# Minibinder design against free methionine-R-sulfoxide reductase

Target, a Terrabacteria group enzyme or possibly one domain of it: MYNKKGDDMKEKQLDALLENINYEISLLSNMSAFIKQEFKDVSWAGFYLNQDEQLILGPFQGLVACTIIPFDKGVCGACAKNLTTLRVANVHEFSGHIACDSASNSEIVLPIVIDDSLYGVLDLDSTNFNRFQEDDQLMLEKLVNILIKHLKRIKNN

Starting binder, 88 residues: NEIDEDNLTEEEKEELLERNLARLRYEDIIAKAIPYMTEAQKEEFRKVARKAGGDVDKRFLAQAAFVEKVAAEDGSFKAEFDKVKAAN

The predicted pose of the binder on its target:
């Protein structure tokens, strides 16, 4: 059952966690850990960073993963290419799916856009089918907004 | 500029949630419709999304407006877009 008060807590908890971190890699590392800790049944949580229209593995929590994902491959690639969140109930039905984690059954990928440029994507996987619901997406969008705020903060000083 | 949900009435919170859910459902339709665009349309779709920036609501509105424009101008795309909408 959706708990709106618990959702407010996650936003404030992440914002406080990131407030005193002044390094990009540390922001992403602790956000990955926070997501893995706070979202049940998530087997992988992490970032792929845009480098010249390729997704390069960034900080994450979970098992080993693909180190490079082209924009024409997988849920992450499609998300990066089209700048649309993709919430995939069954990854095995997704056209162009790349099986970086053979135990993954569902996935959500959110684009991280700063100004008019793709920074990267936030990627969550689960061994459950249909793990990621509309309320999960709304919360993750808020968490991405918090990350963007702190990425901008450290860039400016 | 961010909405402070702690200051919203319960009615306002419910309305915001309903708008957000409607956006998510239309985003799913848009995502399923992208493969039916031409390569030129896909390139412009990406450009429109990038110019709207990091705010998910602004990016959604720009993407939705572009898809509706393509549907109005391209009957082949409209036929597939209507099928995607009907399936959802």
């Amino acid at each position: 059952m959706y708990n709106k008060k618990g959702d407010d807590m996650k936003e404030k908890q992440l914002d406080a966690l990131l407030e005193n971190i002044n390094y990009e890699i540390s922001l992403l590392s602790n956000m990955s850990a926070f997501i893995k800790q706070e979202f049940k049944d998530v087997s992988w949580a992490g970032f792929y960073l845009n480098q010249d229209e390729q997704l390069i593995l960034g900080p994450f929590q979970g098992l080993v993963a693909c180190t490079i994902i082209p924009f024409d491959k997988g849920v992450c690639g499609a998300c990066a290419k089209n700048l649309t969140t993709l919430r995939v109930a069954n990854v095995h039905e997704f056209s162009g799916h790349i099986a970086c984690d053979s135990a993954s059954n569902s996935e959500i990928v959110l684009p991280i856009v700063i100004d008019d440029s793709l920074y990267g994507v936030l990627d969550l996987d689960s061994t459950n089918f249909n793990r990621f619901q509309e309320d999960d997406q709304l919360m993750l969008e808020k968490l991405v907004n918090i990350l963007i705020k702190h990425l901008k903060r450290i860039k400016n000083n | 500029n961010e909405i402070d949900e702690d200051n919203l009435t319960e009615e306002e919170k419910e309305e915001l949630l309903e708008r957000n859910l409607a956006r998510l459902r239309y985003e799913d339709i848009i995502a399923k419709a992208i493969p039916y665009m031409t390569e030129a349309q896909k390139e412009e779709f990406r450009k429109v999304a990038r110019k709207a920036g990091g705010d998910v609501d602004k990016r959604f509105l720009a993407q939705a407006a572009f898809v509706e424009k393509v549907a109005a101008e391209d009957g082949s795309f409209k036929a597939e877009f209507d099928k995607v909408k009907a399936a959802n």

The site includes a target helix bearing Glu134, Gln137, Leu138, Glu141 and Lys142, and a neighbouring stretch from Lys81 to Arg87. The starting binder lays helix 2 across the site, meets the Lys81 end with helices 3 and 4, and reaches target Lys12 and Lys142 with helix 1. All structures and binding effects here are computed predictions, with no experimental measurements behind them.

Design 1. Glu2Leu, in binder helix 1, ranks better than the start. The glutamate has no lasting contact with the target, whereas leucine packs against target Asn145 and Ile146. A nonpolar side chain plausibly suits the isoleucine, although this contact does not persist in later models. The design becomes the running best.

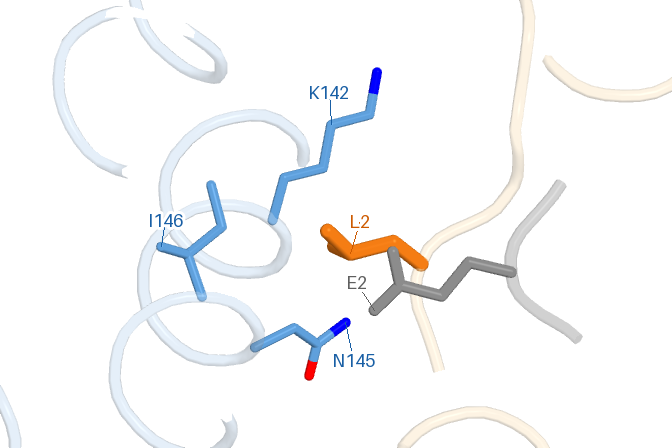
Glu2Leu by target Lys142, Asn145 and Ile146, with the old side chain gray, the new one orange and target residues blue. Throughout, dashed lines are the polar contacts of just the one model drawn; the text goes by what most predictions agree on, which may be fewer bonds.

Design 2. With Ala31Asn in helix 2, the modelled interface improves. Alanine only grazes target Leu86. Asparagine packs against it and hydrogen-bonds to target Thr84 and the backbone of Thr85. Its amide probably helps by pairing with polar groups that a methyl cannot satisfy. The swap is carried forward.

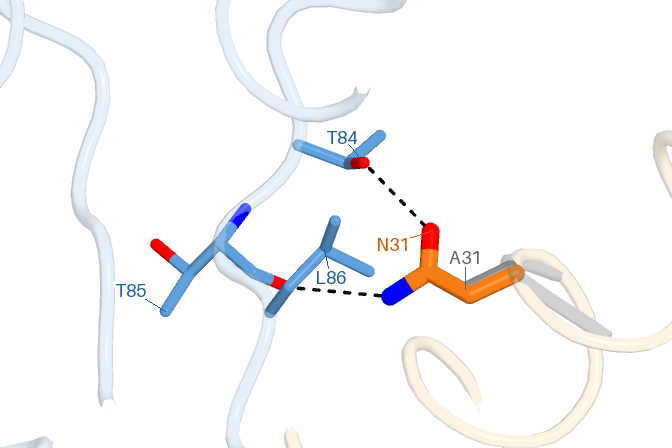
Ala31Asn with target Thr84, Thr85 and Leu86.

Design 3. Arg46Val in helix 3, together with Val56Ala and Phe60Gly in helix 4, is predicted to bind better. Arg46 hydrogen-bonds to target Asn82 but lies against the similarly charged Lys81; valine packs on Asn82 and Leu83 instead. Position 56 keeps touching target Glu141, and position 60 has no stable contact either way. Binder Arg50 gains packing on target Asp116 and Arg59 on Val113, while Arg59 and Gln63 lose hydrogen bonds to the Leu83 backbone. Relief of charge repulsion may contribute, but no swap is tested alone. All three enter the running best.

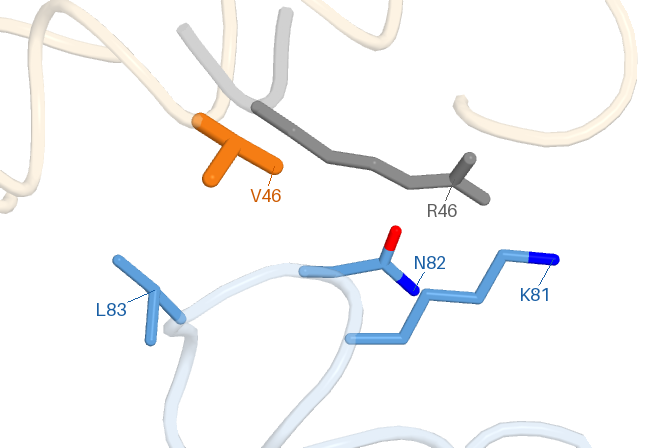
Arg46Val with target Lys81, Asn82 and Leu83.

Design 4. Glu14Gly, Leu24Glu and Glu27Asp, all in helix 2, make the modelled interface deteriorate sharply. Gly14 loses the contact with target Met1. Glu24 hydrogen-bonds to target Gln137, but gives up leucine's packing on Leu138 and brings a negative charge near Glu141. The shorter Asp27 stays near Glu141 too, without glutamate's hydrogen bonds to Thr84 and Gln137. Lost packing, lost bonds and repulsion could each matter. None of the swaps is kept.

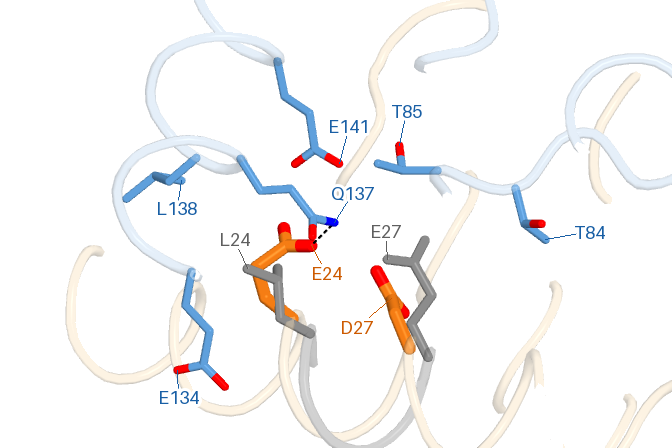
Leu24Glu and Glu27Asp with target Thr84, Gln137, Leu138 and Glu141.

Design 5. Gly54Pro, in the loop between helices 3 and 4, ranks about level with the running best. Glycine brushes target Val113, Asn145 and Ile148, while the proline ring rests on Ile148. Elsewhere, binder Asp6 loses its salt bridge to target Lys12. The added nonpolar contact brings no net gain, and Gly54 stays.

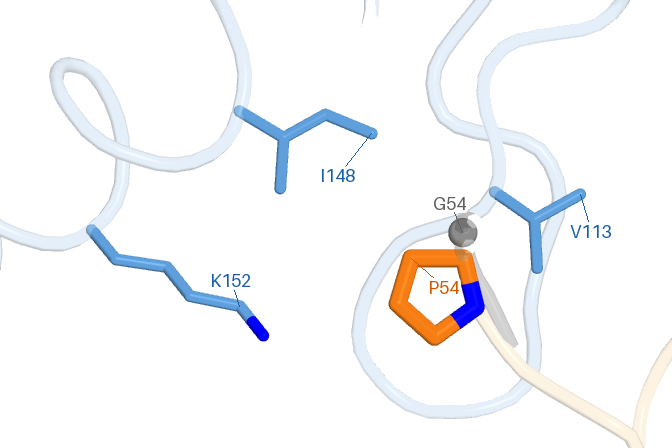
Gly54Pro near target Val113, Ile148 and Lys152.

Design 6. The modelled interaction gets weaker with Arg59Thr in helix 4. Arginine packs against target Val113, whereas threonine makes only glancing contact with Leu83. The short, branched side chain probably lacks the reach to engage the target from here. Arg59 is retained.

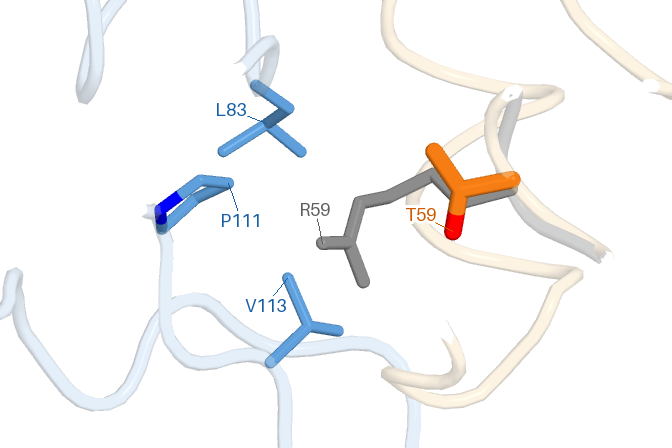
Arg59Thr with target Leu83, Pro111 and Val113.

Design 7. Gly54Phe leaves predicted binding essentially unchanged. The aromatic ring turns the loop's faint contacts into packing on target Asn145 and Ile148, and binder Glu5 no longer sits near the similarly charged target Asp8. Both changes look favourable, so the contacts do not explain the flat result. The swap is dropped.

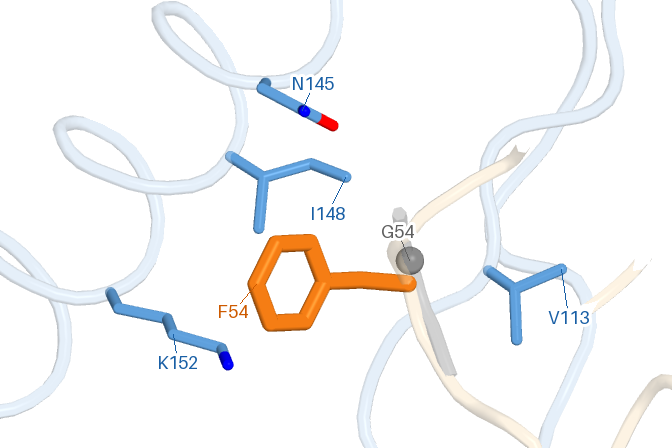
Gly54Phe among target Val113, Asn145, Ile148 and Lys152.

Design 8. Leu24Asn in helix 2, Val46Ile in helix 3 and Asp55Ser in the following loop rank far worse. Asn24 hydrogen-bonds to target Gln137 and the Glu134 backbone but no longer packs on Leu138. Ile46 keeps valine's contacts and adds target Lys81, while Ser55 loses aspartate's hydrogen bond to Asn145. As in design 4, a polar residue at 24 gains hydrogen bonding and leaves Leu138, which suggests a shared cause without isolating it. The running best stands.

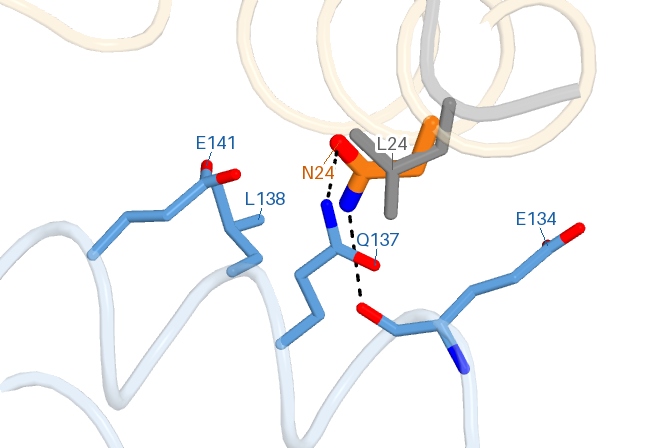
Leu24Asn with target Glu134, Gln137, Leu138 and Glu141.

Design 9. With Asp55Glu in the loop and Ala56Tyr and Arg59Gln in helix 4, the modelled interface holds steady. Glu55 loses the hydrogen bond to target Asn145. Tyr56 extends beyond alanine's contact with Glu141 to Leu110, Pro111 and Val144, and hydrogen-bonds to the Pro111 backbone. Gln59 trades packing on Val113 for a hydrogen bond to the Leu83 backbone, which binder Gln63 also regains. Gains and losses may cancel, and the swaps are not adopted.

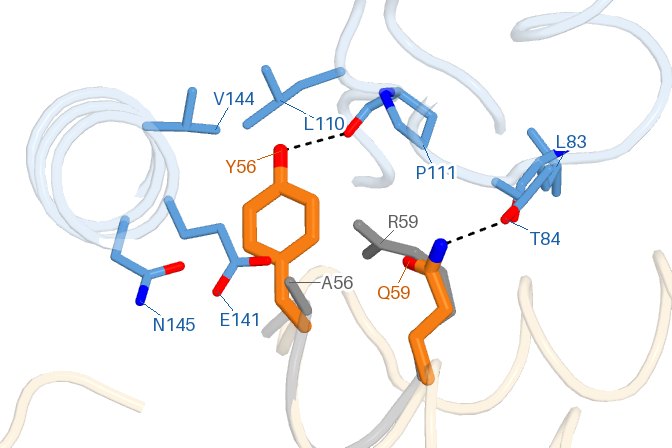
Ala56Tyr and Arg59Gln with target Leu83, Leu110, Pro111, Glu141 and Val144.

Design 10. Lys51Leu, in helix 3, makes no real difference to the ranking. Both side chains merely skim target Asp116. Lysine forms no salt bridge there, so removing its charge presumably costs little. Lys51 remains.

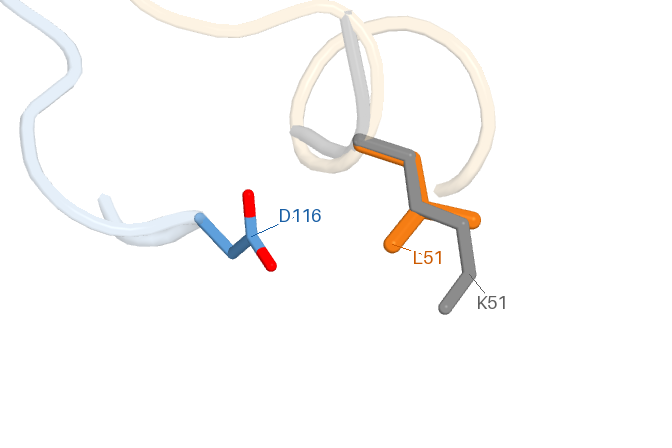
Lys51Leu beside target Asp116.

Design 11. Leu24Val is predicted to bind about as well as the running best. Valine preserves this helix 2 position's packing on target Glu134, Gln137 and Leu138, and binder Leu21 now touches Leu138 too. Binder Glu5 and Asp6 lose their salt bridges to target Lys142 and Lys12 with no evident net cost. A smaller nonpolar side chain seems sufficient, but Leu24 is kept.

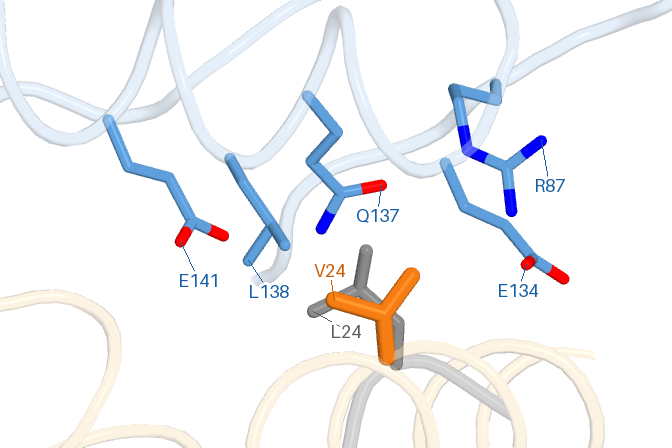
Leu24Val with target Glu134, Gln137 and Leu138.

Design 12. The ranking barely moves with Leu2Phe in helix 1. In the running best, Leu2 only brushes target Glu11, and phenylalanine finds no consistent partner. The larger ring apparently has nothing to pack against, and it is not carried forward.

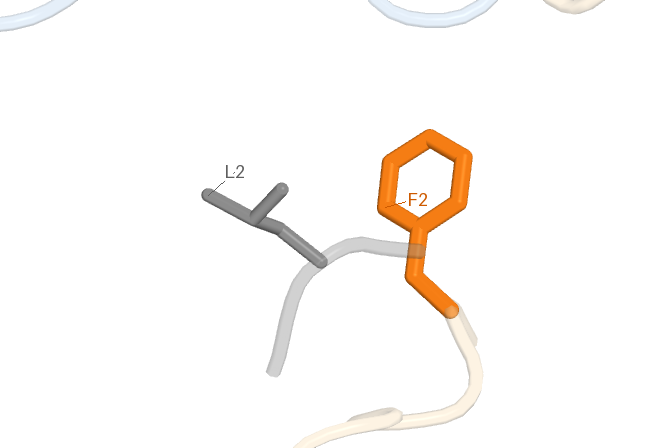
Leu2Phe, with the old binder laid onto the new pose and no target residue close enough to draw.

Design 13. Glu5Asp, in helix 1, leaves the modelled interaction about as strong as before. Glutamate forms a salt bridge with target Lys142 but also lies near the negative Asp8; the shorter aspartate does neither. Attraction and repulsion may offset each other, or both may count for little. Glu5 stays.

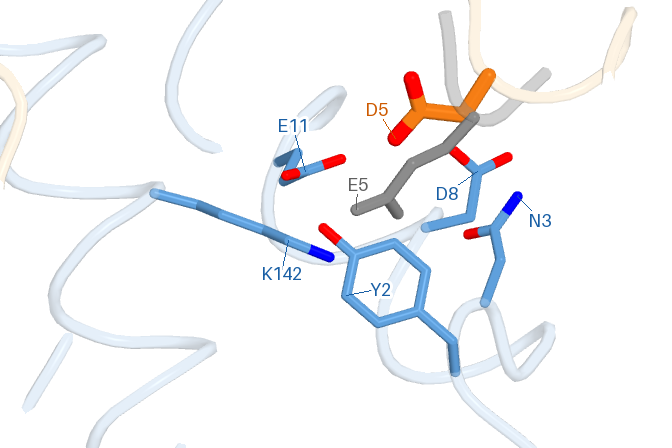
Glu5Asp near target Asp8, Glu11 and Lys142.

Design 14. Gly54Arg ranks much the same as the running best. Where glycine is barely in contact, arginine packs on target Ile148, though its charge approaches the positive Lys152. Binder Arg50 also gains contact with target Ser117. With proline, phenylalanine and arginine all neutral, this loop position looks permissive. Glycine is retained.

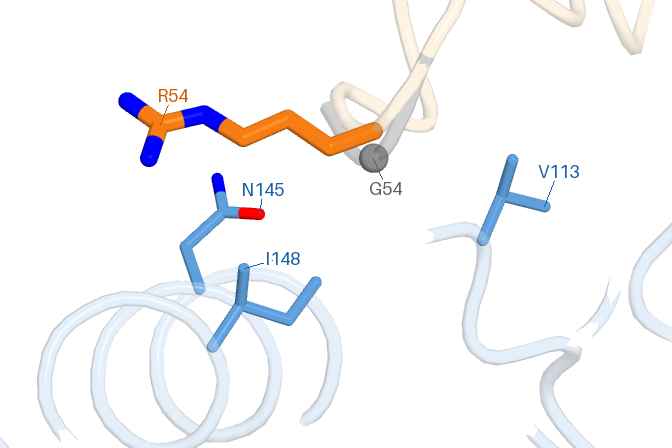
Gly54Arg with target Val113, Asn145 and Ile148.

Design 15. Asn31Thr and Ile34Gly in helix 2, with Lys51Asn in helix 3, are predicted to bind worse. Thr31 loses the hydrogen bonds to target Thr84 and Thr85 and only grazes Leu86. Gly34 gives up packing on Asn82, and binder Glu27 loses its bond to Gln137. Position 51 still skims Asp116. Design 2 makes the loss of Asn31 a likely contributor, though glycine may also loosen the helix. The set is discarded.

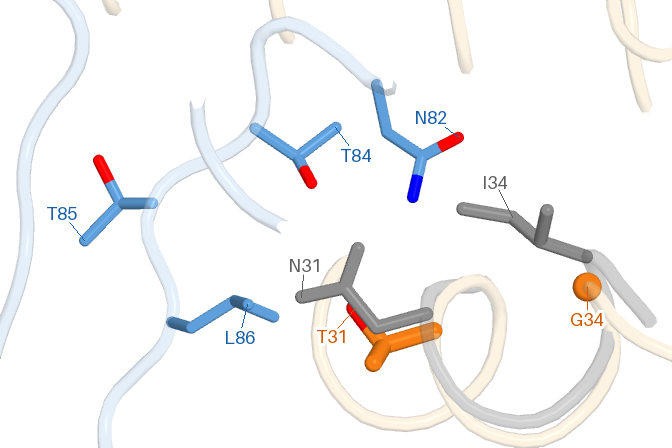
Asn31Thr and Ile34Gly with target Asn82, Thr84, Thr85 and Leu86.

Design 16. Leu24Ile neither improves nor weakens the modelled interface appreciably. Like leucine and valine, isoleucine packs on target Glu134, Gln137 and Leu138. Nonpolar character seems to matter more at this helix 2 position than exact shape. The running best is unchanged.

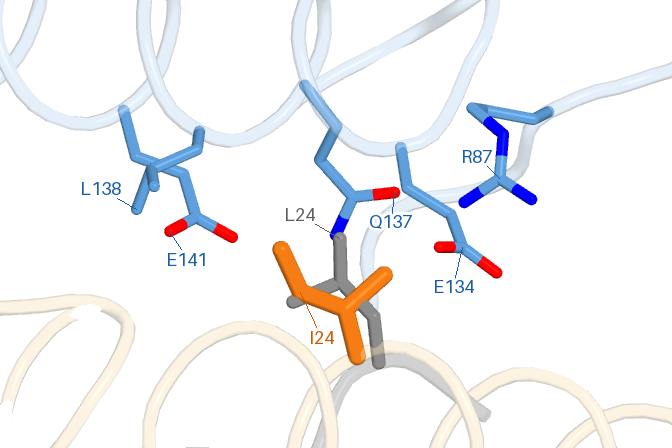
Leu24Ile with target Glu134, Gln137 and Leu138.

Design 17. The modelled interaction gets much weaker with Leu2His, Leu24Lys and Ala56Leu, in helices 1, 2 and 4. His2 has no stable contact. Lys24 leaves target Leu138 and forms a salt bridge with Glu141, while binder Arg23 loses its own bridge to that residue. The helix 1 salt bridges also go. Leu56 adds packing on target Pro111 and Val144 and a backbone hydrogen bond to Asn145. Since positions 2 and 56 accept large residues in other designs, Lys24 is the likeliest cause, though it is not isolated. No swap is kept.

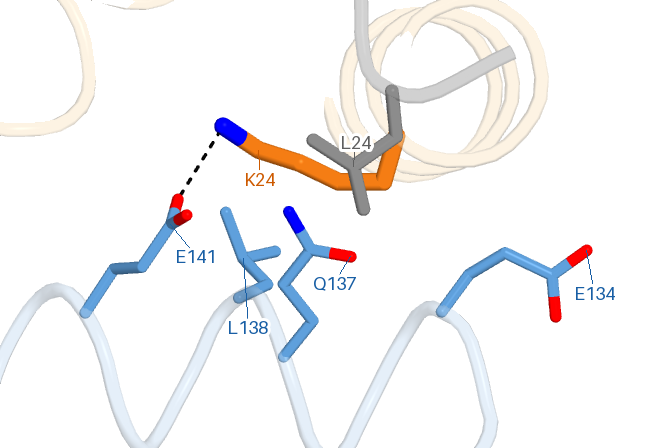
Leu24Lys with target Glu134, Gln137, Leu138 and Glu141.

Design 18. Leu2Gly ranks on a par with the running best. The slight contact with target Glu11 disappears, as does the salt bridge between binder Asp6 and target Lys12. Leucine itself thus seems dispensable at this stage, and the gain in design 1 may owe more to removing glutamate. The swap is not adopted.

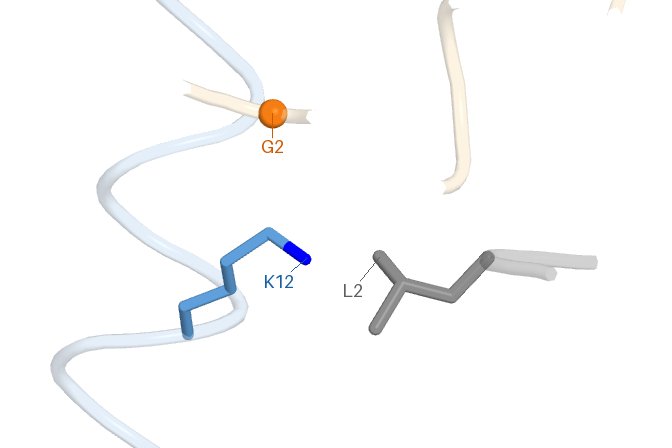
Leu2Gly near target Lys12, with the old binder laid onto the new pose.

The overall best is design 3, carrying Glu2Leu, Ala31Asn, Arg46Val, Val56Ala and Phe60Gly. It ranks far better than the start, and its interface is predicted with confidence.

Its sequence: NLIDEDNLTEEEKEELLERNLARLRYEDIINKAIPYMTEAQKEEFVKVARKAGGDADKRGLAQAAFVEKVAAEDGSFKAEFDKVKAAN

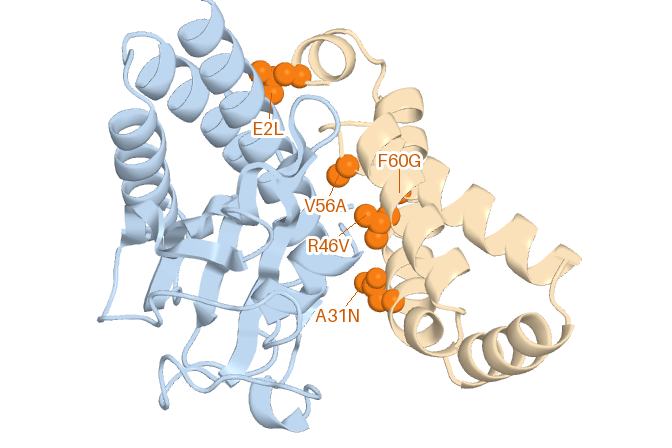
The whole final complex, with the target pale blue, the binder pale orange and side chains that differ from the start as orange spheres.

The predictions favor an interface built on binder helix 2. Position 24 suits an aliphatic side chain (leucine, isoleucine or valine) against target Leu138. Position 31 suits asparagine, which hydrogen-bonds to target Thr84 and Thr85. Around these, the best model has binder Glu27 bonding to Thr84 and Gln137, Ile34 packing on Asn82, and Arg23, Arg25 and Asp28 pairing with target Glu141, Glu134 and Arg87, although none of these binder residues is swapped alone.

Beyond helix 2, the predictions favor a side chain with reach at 59: arginine, or perhaps glutamine. A small nonpolar residue at 46, against target Asn82 and Leu83, is supported only as part of a combined change. Binder positions 5, 51 and 54 tolerate the single swaps tried, and extra packing at 54 earns nothing.

The main thing to avoid is a polar or charged residue at 24: every design with one loses that position's contact with Leu138 and ranks far worse, always alongside other swaps. The predictions also disfavor glutamate at 2, threonine at 59 and, less certainly, shortening the side chains at 27, 31 and 34.